# Designing a minibinder against a FixH family protein

The target is a FixH family protein from Cypionkella.

Target sequence: MNIKHPARSFVLAQALTLAATFGALAAPEDYTFKIIGSELHQGAGAAITVSPTDLRTNAPASDAVIFTTRLDMAPEGMEGMTTPVEAVASGIPGQYQFKADLAMAGDWRFQIAAKVQGEAETVQGELILGVKP

Starting binder sequence: DEERRRYRRRFRRKLEEMARLLLEDLGADPDDVYDLIQDLESDPILADAVMAYVDRIEDRSEFRKFMRKFFDFYLKVRRSQ

This is the structural model for those sequences.
């Protein structure tokens, strides 16, 4: 019973942790993307700013190259409703800005793939953007 | 130019197809269908987003499923505005 096992077998966990440490070197899962800035509204040229953040250090990745983006209305059941995403300069290290036309209010899914300096694998993330009228 | 005229013809044909499906197959309220068609004709951001997907749907079942989801969501958004 989960409530009654505070003794999670520390000895067993330590042995498994050592073995799992080798397999847990897949670095891309160590990042999250955070939304920076004010609320989003439907309309032309909405500005979307994200910060890829290293969860191990809580530091933004100022040397990332975002190479794939997708913005769609999958959260509203309309994955085929997409809009082009244009990268624009943010002027702030660790912040990456985009422009997109948001055709409807509602929840939009923003999928991001980035190459971060010093990471062997692609860093991927997914954000749900709440878009107001 | 000729590409823009071709797009407008496809757009109008698609609007007619959408309206017929909503009215005849899905039993939508004619006033609501009229409002959608007017919005698509007057809002190029919305029109482009819808056309970017529906213009490429070849399967009628997929088209019907999308149109039901889109129309239901459109009405929800319009009522909250």
């Amino acid at each position: 019973m989960n409530i009654k096992h505070p003794a999670r077998s520390f000895v067993l966990a330590q042995a498994l942790t050592l073995a799992a440490t080798f397999g847990a070197l897949a670095a891309p899962e160590d990042y999250t993307f955070k939304i920076i800035g004010s609320e989003l509204h439907q309309g032309a040229g909405a500005a979307i700013t994200v910060s890829p953040t290293d969860l191990r250090t809580n530091a933004p990745a100022s040397d990332a190259v975002i190479f794939t983006t997708r913005l769609d209305m999958a959260p509203e059941g309309m994955e085929g409703m997409t809009t082009p995403v244009e990268a624009v300069a943010s002027g702030i290290p660790g912040q990456y800005q985009f422009k997109a036309d948001l055709a409807m209010a509602g929840d939009w899914r923003f999928q991001i793939a980035a190459k971060v300096q010093g990471e062997a694998e692609t860093v991927q993330g997914e954000l749900i953007l709440g878009v107001k009228p | 130019d000729e590409e823009r005229r071709r797009y407008r013809r496809r757009f109008r044909r698609k609007l007619e197809e959408m309206a017929r499906l909503l009215l005849e197959d899905l039993g939508a309220d004619p006033d609501d269908v009229y409002d959608l068609i007017q919005d698509l004709e007057s809002d190029p951001i919305l029109a482009d987003a819808v056309m970017a997907y529906v213009d490429r749907i070849e399967d009628r079942s997929e088209f019907r499923k999308f149109m039901r989801k889109f129309f239901d969501f459109y009405l929800k958004v319009r009522r909250s505005q």

All structures and binding effects here are computed predictions, not measurements.

## 1. Arg68Lys/Lys69Arg

Variant Arg68Lys/Lys69Arg is predicted to be affinity-enhancing and becomes the incumbent. On binder helix 4, Lys69 only grazes target Gly77. Arg69 rests against that glycine, forms a salt bridge with target Glu76 and hydrogen-bonds to its backbone. Position 68 has no steady contact either way, so the arginine's longer reach and added hydrogen-bond donors are the likelier cause.

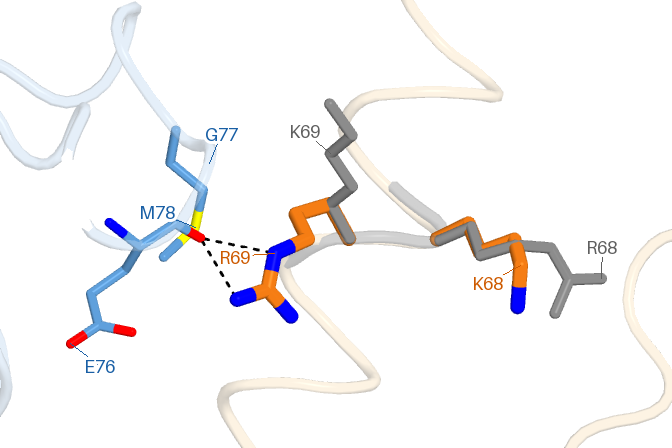
Arg68Lys/Lys69Arg, with old side chains in gray, new ones in orange and target Glu76, Gly77 and Met78 in blue. Only one of the repeated predictions is pictured each time, with dashes for its possible hydrogen bonds; only those that persist from model to model count as bonds in the text.

## 2. Ala49Lys/Tyr53Ala/Phe73Ile

Ala49Lys/Tyr53Ala/Phe73Ile is expected to leave binding about as it is, and the incumbent stays. On helix 3, Lys49 reaches beyond target Met81 to Thr82, Thr83 and Ala103, while Ala53 adds target Met81 to its Gly80 contact. On helix 4, Ile73 gives up the phenylalanine's contacts with target Met73 and Ala105. Gains and losses may cancel.

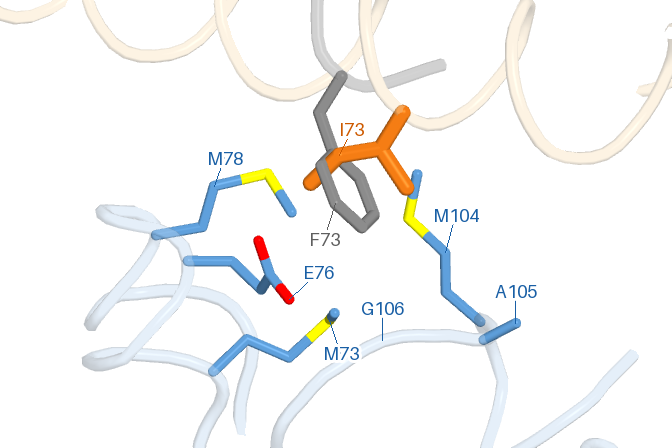
Phe73Ile beside target Met73, Glu76, Met78, Met104 and Ala105.

## 3. Asp35Ala/Tyr53Ala/Phe70Leu

Introduced into the binder, Asp35Ala/Tyr53Ala/Phe70Leu improves the predicted affinity, and all three replacements are carried forward. Ala53 lies against target Gly80 and Met81, where tyrosine meets only Gly80; a methyl group may let the helix sit closer to this loop. Leu70 keeps target Met78 but sheds Met81 and Met104, and position 35 on helix 2 has no steady contact. No single replacement can be credited.

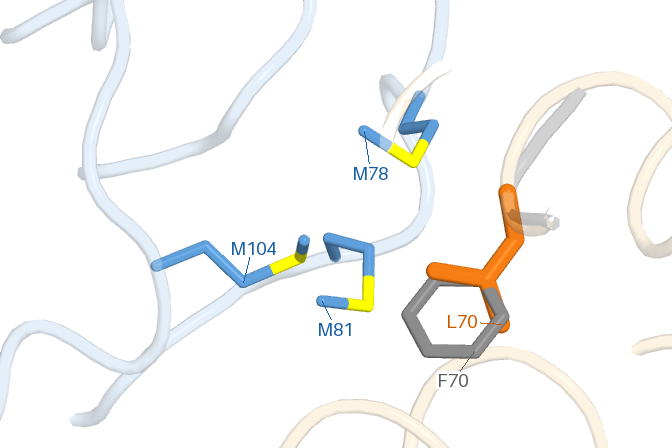
Phe70Leu beside target Met78, Met81 and Met104.

## 4. Leu46Val/Gln81Arg

Variant Leu46Val/Gln81Arg is modelled as strongly affinity-lowering and is dropped. In the incumbent, Leu46 on helix 3 leans on target Met104, and the terminal Gln81 brushes target Pro133. The variant cannot be placed reliably, so its contacts are unknown. The shorter, β-branched valine may fail to reach the methionine.

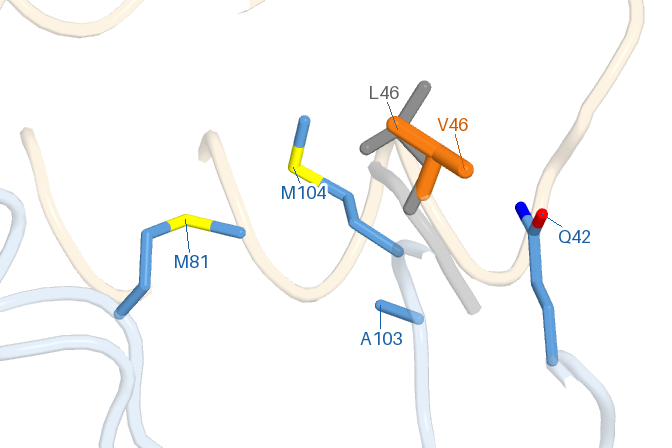
Leu46Val beside target Gln42, Met81, Ala103 and Met104.

## 5. Val50Leu/Ala53Gln

Val50Leu/Ala53Gln is expected to weaken binding greatly, so the incumbent stands. Binder Val50 and Ala53, about a helical turn apart, both touch target Met81. Both replacements add bulk, and no dependable bound arrangement emerges. Crowding against the target loop is a plausible reason.

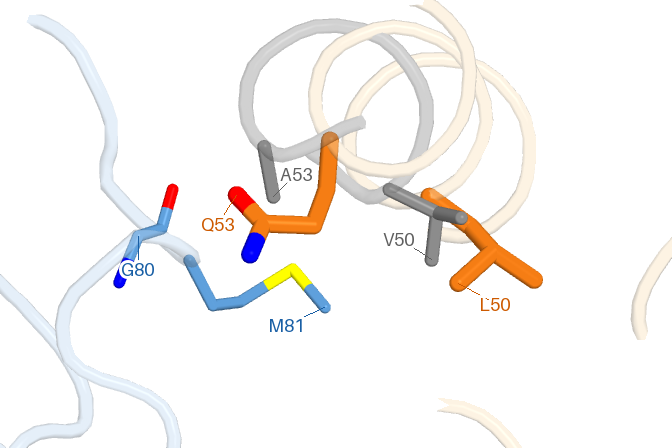
Val50Leu/Ala53Gln beside target Gly80 and Met81.

## 6. Ala53Tyr/Val77Ala

With Ala53Tyr/Val77Ala, the computed affinity is severely compromised, and neither replacement is kept. Restoring Tyr53 preserves contact with target Gly80 but forfeits Met81, while Ala77 loses the valine's faint touch on target Ala105. This fits a preference for a small residue at 53, although the shortened side chain at 77 may also matter.

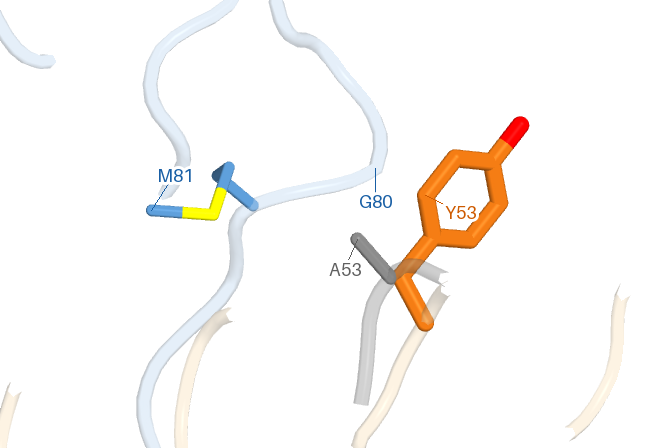
Ala53Tyr beside target Gly80 and Met81.

## 7. Ile45Val/Ala53Arg

Variant Ile45Val/Ala53Arg is predicted to lower affinity sharply and is set aside. Binder Ile45 spans target Gly43, Ala44, Asp101 and Ala103; valine, one carbon smaller, holds only the alanines. Arg53, like tyrosine, loses target Met81, and binder Phe66 parts from target Met78. A new hydrogen bond from binder Arg69 to the backbone of target Gly77 apparently cannot make up for the lost packing.

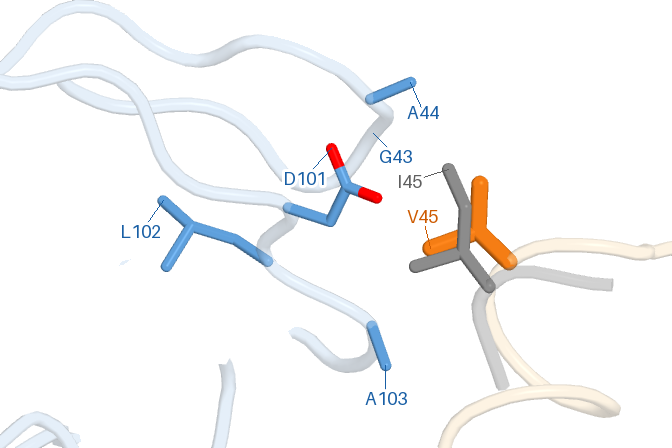
Ile45Val beside target Gly43, Ala44, Asp101 and Ala103.

## 8. Arg56Glu/Arg60Glu

Arg56Glu/Arg60Glu is expected to leave binding essentially unchanged, and the incumbent keeps its arginines. Arg56 only skims target Gly80 and Thr82, and Glu56 has no lasting contact. Position 60 has none in either form. That both charge reversals pass with so little effect suggests that these positions are peripheral.

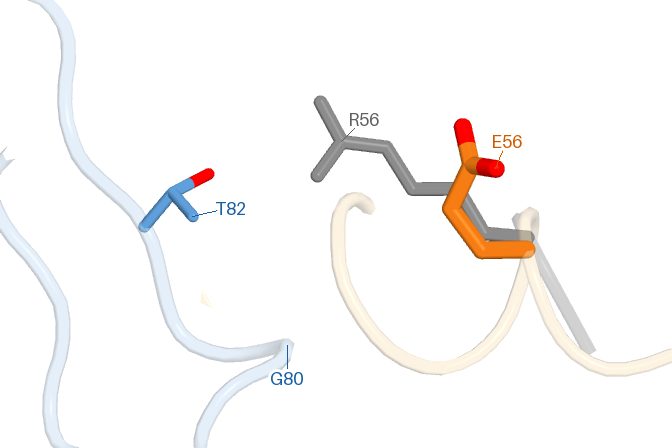
Arg56Glu beside target Gly80 and Thr82.

## 9. Phe73Trp/Gln81Pro

Introduced together, Phe73Trp/Gln81Pro give a much poorer predicted affinity and are discarded. Trp73 reaches target Gly106 and hydrogen-bonds to the backbone of target Ala105, but loses target Met73. Binder Tyr74 also comes away from target Met104, and Pro81 lacks the glutamine's light contact with target Pro133. The large indole may disturb neighbouring packing, though the proline's share is unresolved.

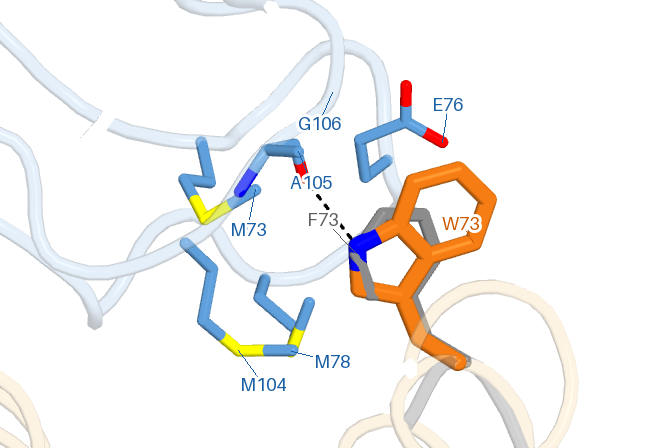
Phe73Trp beside target Met73, Met104, Ala105 and Gly106.

## 10. Phe73Val/Tyr74Phe

Variant Phe73Val/Tyr74Phe is computed to be affinity-enhancing and takes over as the incumbent. Val73 retains target Glu76, Met78 and Met104 while releasing Met73 and Ala105, and Phe74 touches target Met104 more lightly than tyrosine does. Elsewhere in the binder, Leu70 gains target Met104 and Val77 gains target Pro133, although Ile45 loses target Gly43. Less bulk may allow helix 4 to settle better along its length.

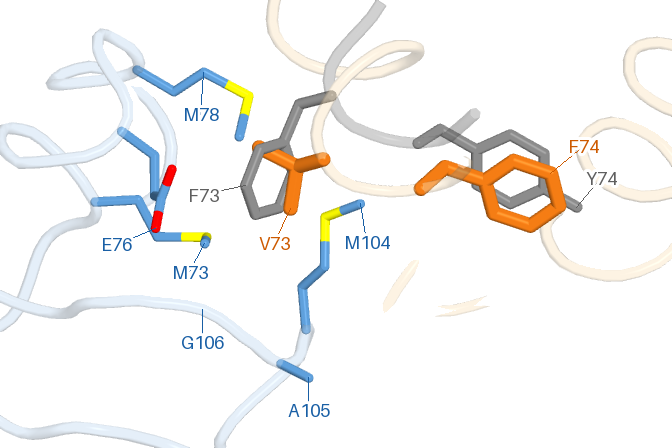
Phe73Val/Tyr74Phe beside target Met73, Glu76, Met78, Met104 and Ala105.

## 11. Leu46Gln/Phe66Gln

Leu46Gln/Phe66Gln is expected to weaken binding drastically and is not adopted. In the incumbent, Leu46 meets target Met104, and Phe66 covers target Met78 and Met81. The design yields no trustworthy complex, but polar amides are probably poor partners for these methionines, which offer little to replace hydrogen bonds to water.

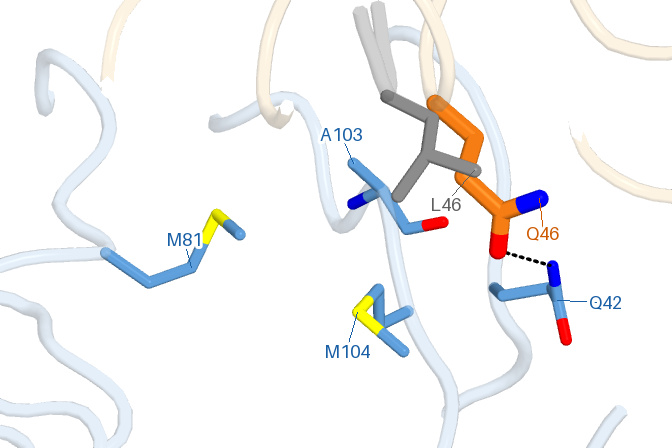
Leu46Gln beside target Gln42, Met81, Ala103 and Met104.

## 12. Arg56Ile/Gln81Leu

With Arg56Ile/Gln81Leu, the modelled affinity falls steeply, and the incumbent remains. Arg56 now hydrogen-bonds to the backbone of target Gly80, which an isoleucine side chain cannot do. Leu81 makes fuller contact with target Pro133 than glutamine does. The lost bond may matter, but Glu56 is tolerated in design 8, so the contacts do not fully explain the drop.

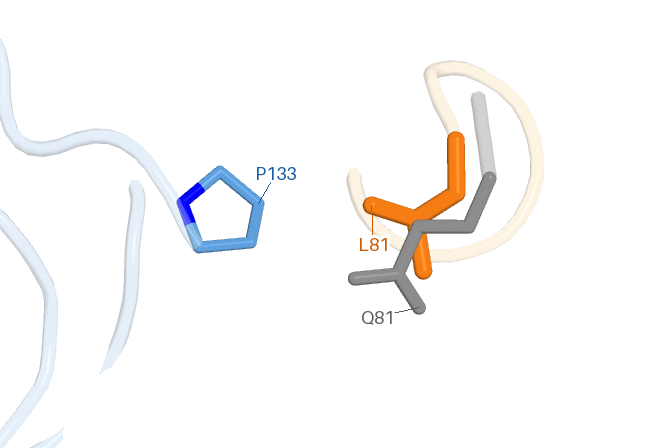
Gln81Leu beside target Pro133.

## 13. Ile45Trp/Arg69Leu

Variant Ile45Trp/Arg69Leu is predicted to be strongly affinity-lowering and is rejected. The incumbent's Ile45 fits against target Ala44, Asp101 and Ala103, and its Arg69 lies along target Gly77 and Met78, no longer showing the salt bridge. The variant's placement is uncertain. Tryptophan may be too large for its site, and leucine lacks arginine's reach and polarity.

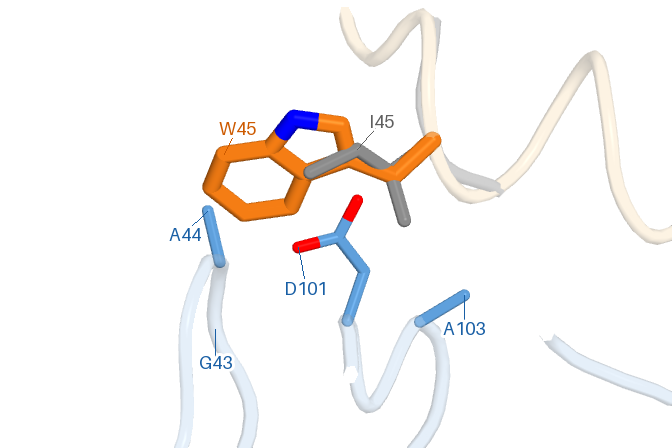
Ile45Trp beside target Gly43, Ala44, Asp101 and Ala103.

## 14. Leu46Ile/Phe66Tyr

Leu46Ile/Phe66Tyr is expected to weaken binding severely, leaving the incumbent in place. Although both replacements are conservative, no convincing binding mode is found. Isoleucine moves the branch point of the side chain facing target Met104, and tyrosine adds a hydroxyl to the ring facing target Met78 and Met81. Either could spoil a close nonpolar fit.

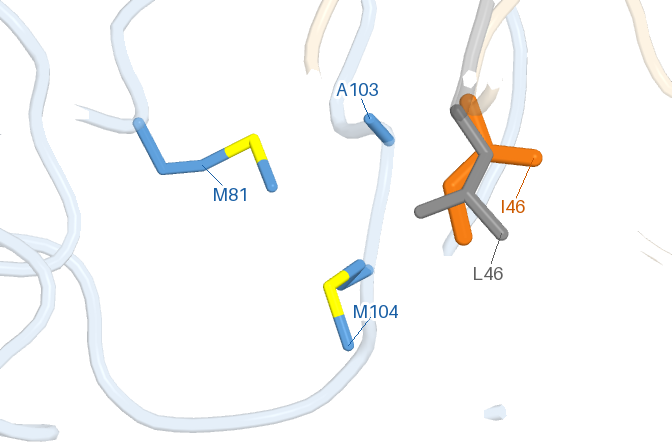
Leu46Ile beside target Met81, Ala103 and Met104.

## 15. Ala53Tyr/Leu70Arg/Val73Ala

Introduced into the binder, Ala53Tyr/Leu70Arg/Val73Ala greatly compromises the predicted affinity and is not retained. The incumbent's Leu70 and Val73 share target Met78 and Met104, while its Ala53 adjoins target Gly80 and Met81. Without a reliable complex, the possible causes are inferences: a charge among methionines at 70, a gap at 73 and renewed bulk at 53.

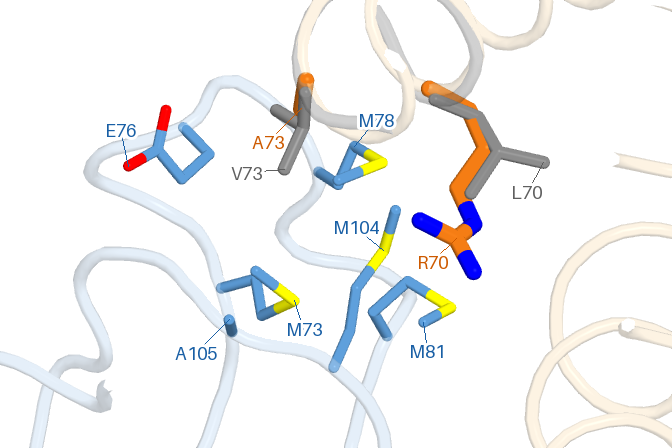
Leu70Arg/Val73Ala, overlaid on the incumbent's pose, beside target Glu76, Met78, Met81 and Met104.

## 16. Arg69Leu/Phe74Glu

Variant Arg69Leu/Phe74Glu is modelled as sharply affinity-lowering and is dropped. It removes the arginine lying along target Gly77 and Met78, and puts a carboxylate where Phe74 grazes target Met104. Its own contacts cannot be assigned with confidence. Leu69 also appears in design 13, which casts suspicion on it, but neither design isolates it.

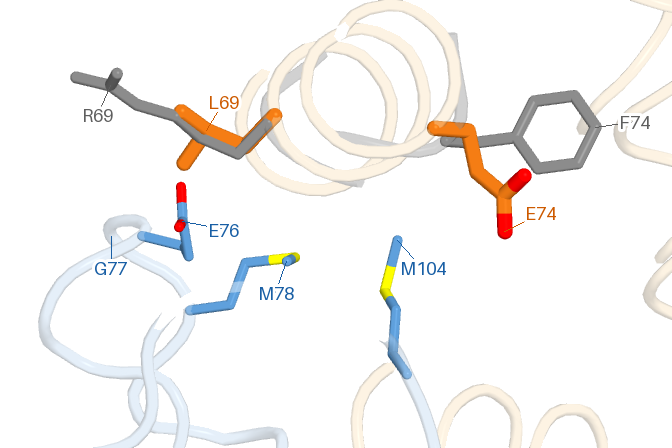
Arg69Leu/Phe74Glu beside target Glu76, Gly77, Met78 and Met104.

## What the target wants from a binder

The best overall is design 10, predicted to bind far better than the start and with a confidently modelled interface. It carries Asp35Ala/Tyr53Ala/Arg68Lys/Lys69Arg/Phe70Leu/Phe73Val/Tyr74Phe.

Final binder sequence: DEERRRYRRRFRRKLEEMARLLLEDLGADPDDVYALIQDLESDPILADAVMAAVDRIEDRSEFRKFMKRLFDVFLKVRRSQ

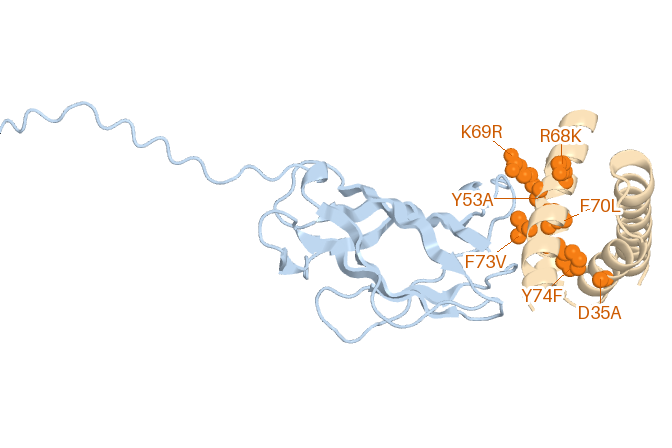
The final complex, with the target in pale blue, the binder in pale orange and side chains that differ from the start as orange spheres.

The predictions favor a closely fitted nonpolar face on binder helices 3 and 4, laid over the target's loop residues Met78, Met81 and Met104. On helix 3, that means medium aliphatic side chains at Ile45, Leu46 and Val50, and a small one at Ala53. On helix 4, it means an aromatic Phe66 and moderately sized Leu70, Val73 and Val77. Binder Arg69 supplies a long polar side chain beside target Gly77, and binder Arg56, whose importance is less certain, bonds to the backbone of target Gly80.

The predictions disfavor bulk at binder position 53, tryptophan at 45 or 73, polar or charged groups at 46, 66 and 70, β-branching at 46 and leucine at 69. Because every design combines replacements, these preferences are inferred from patterns rather than established position by position.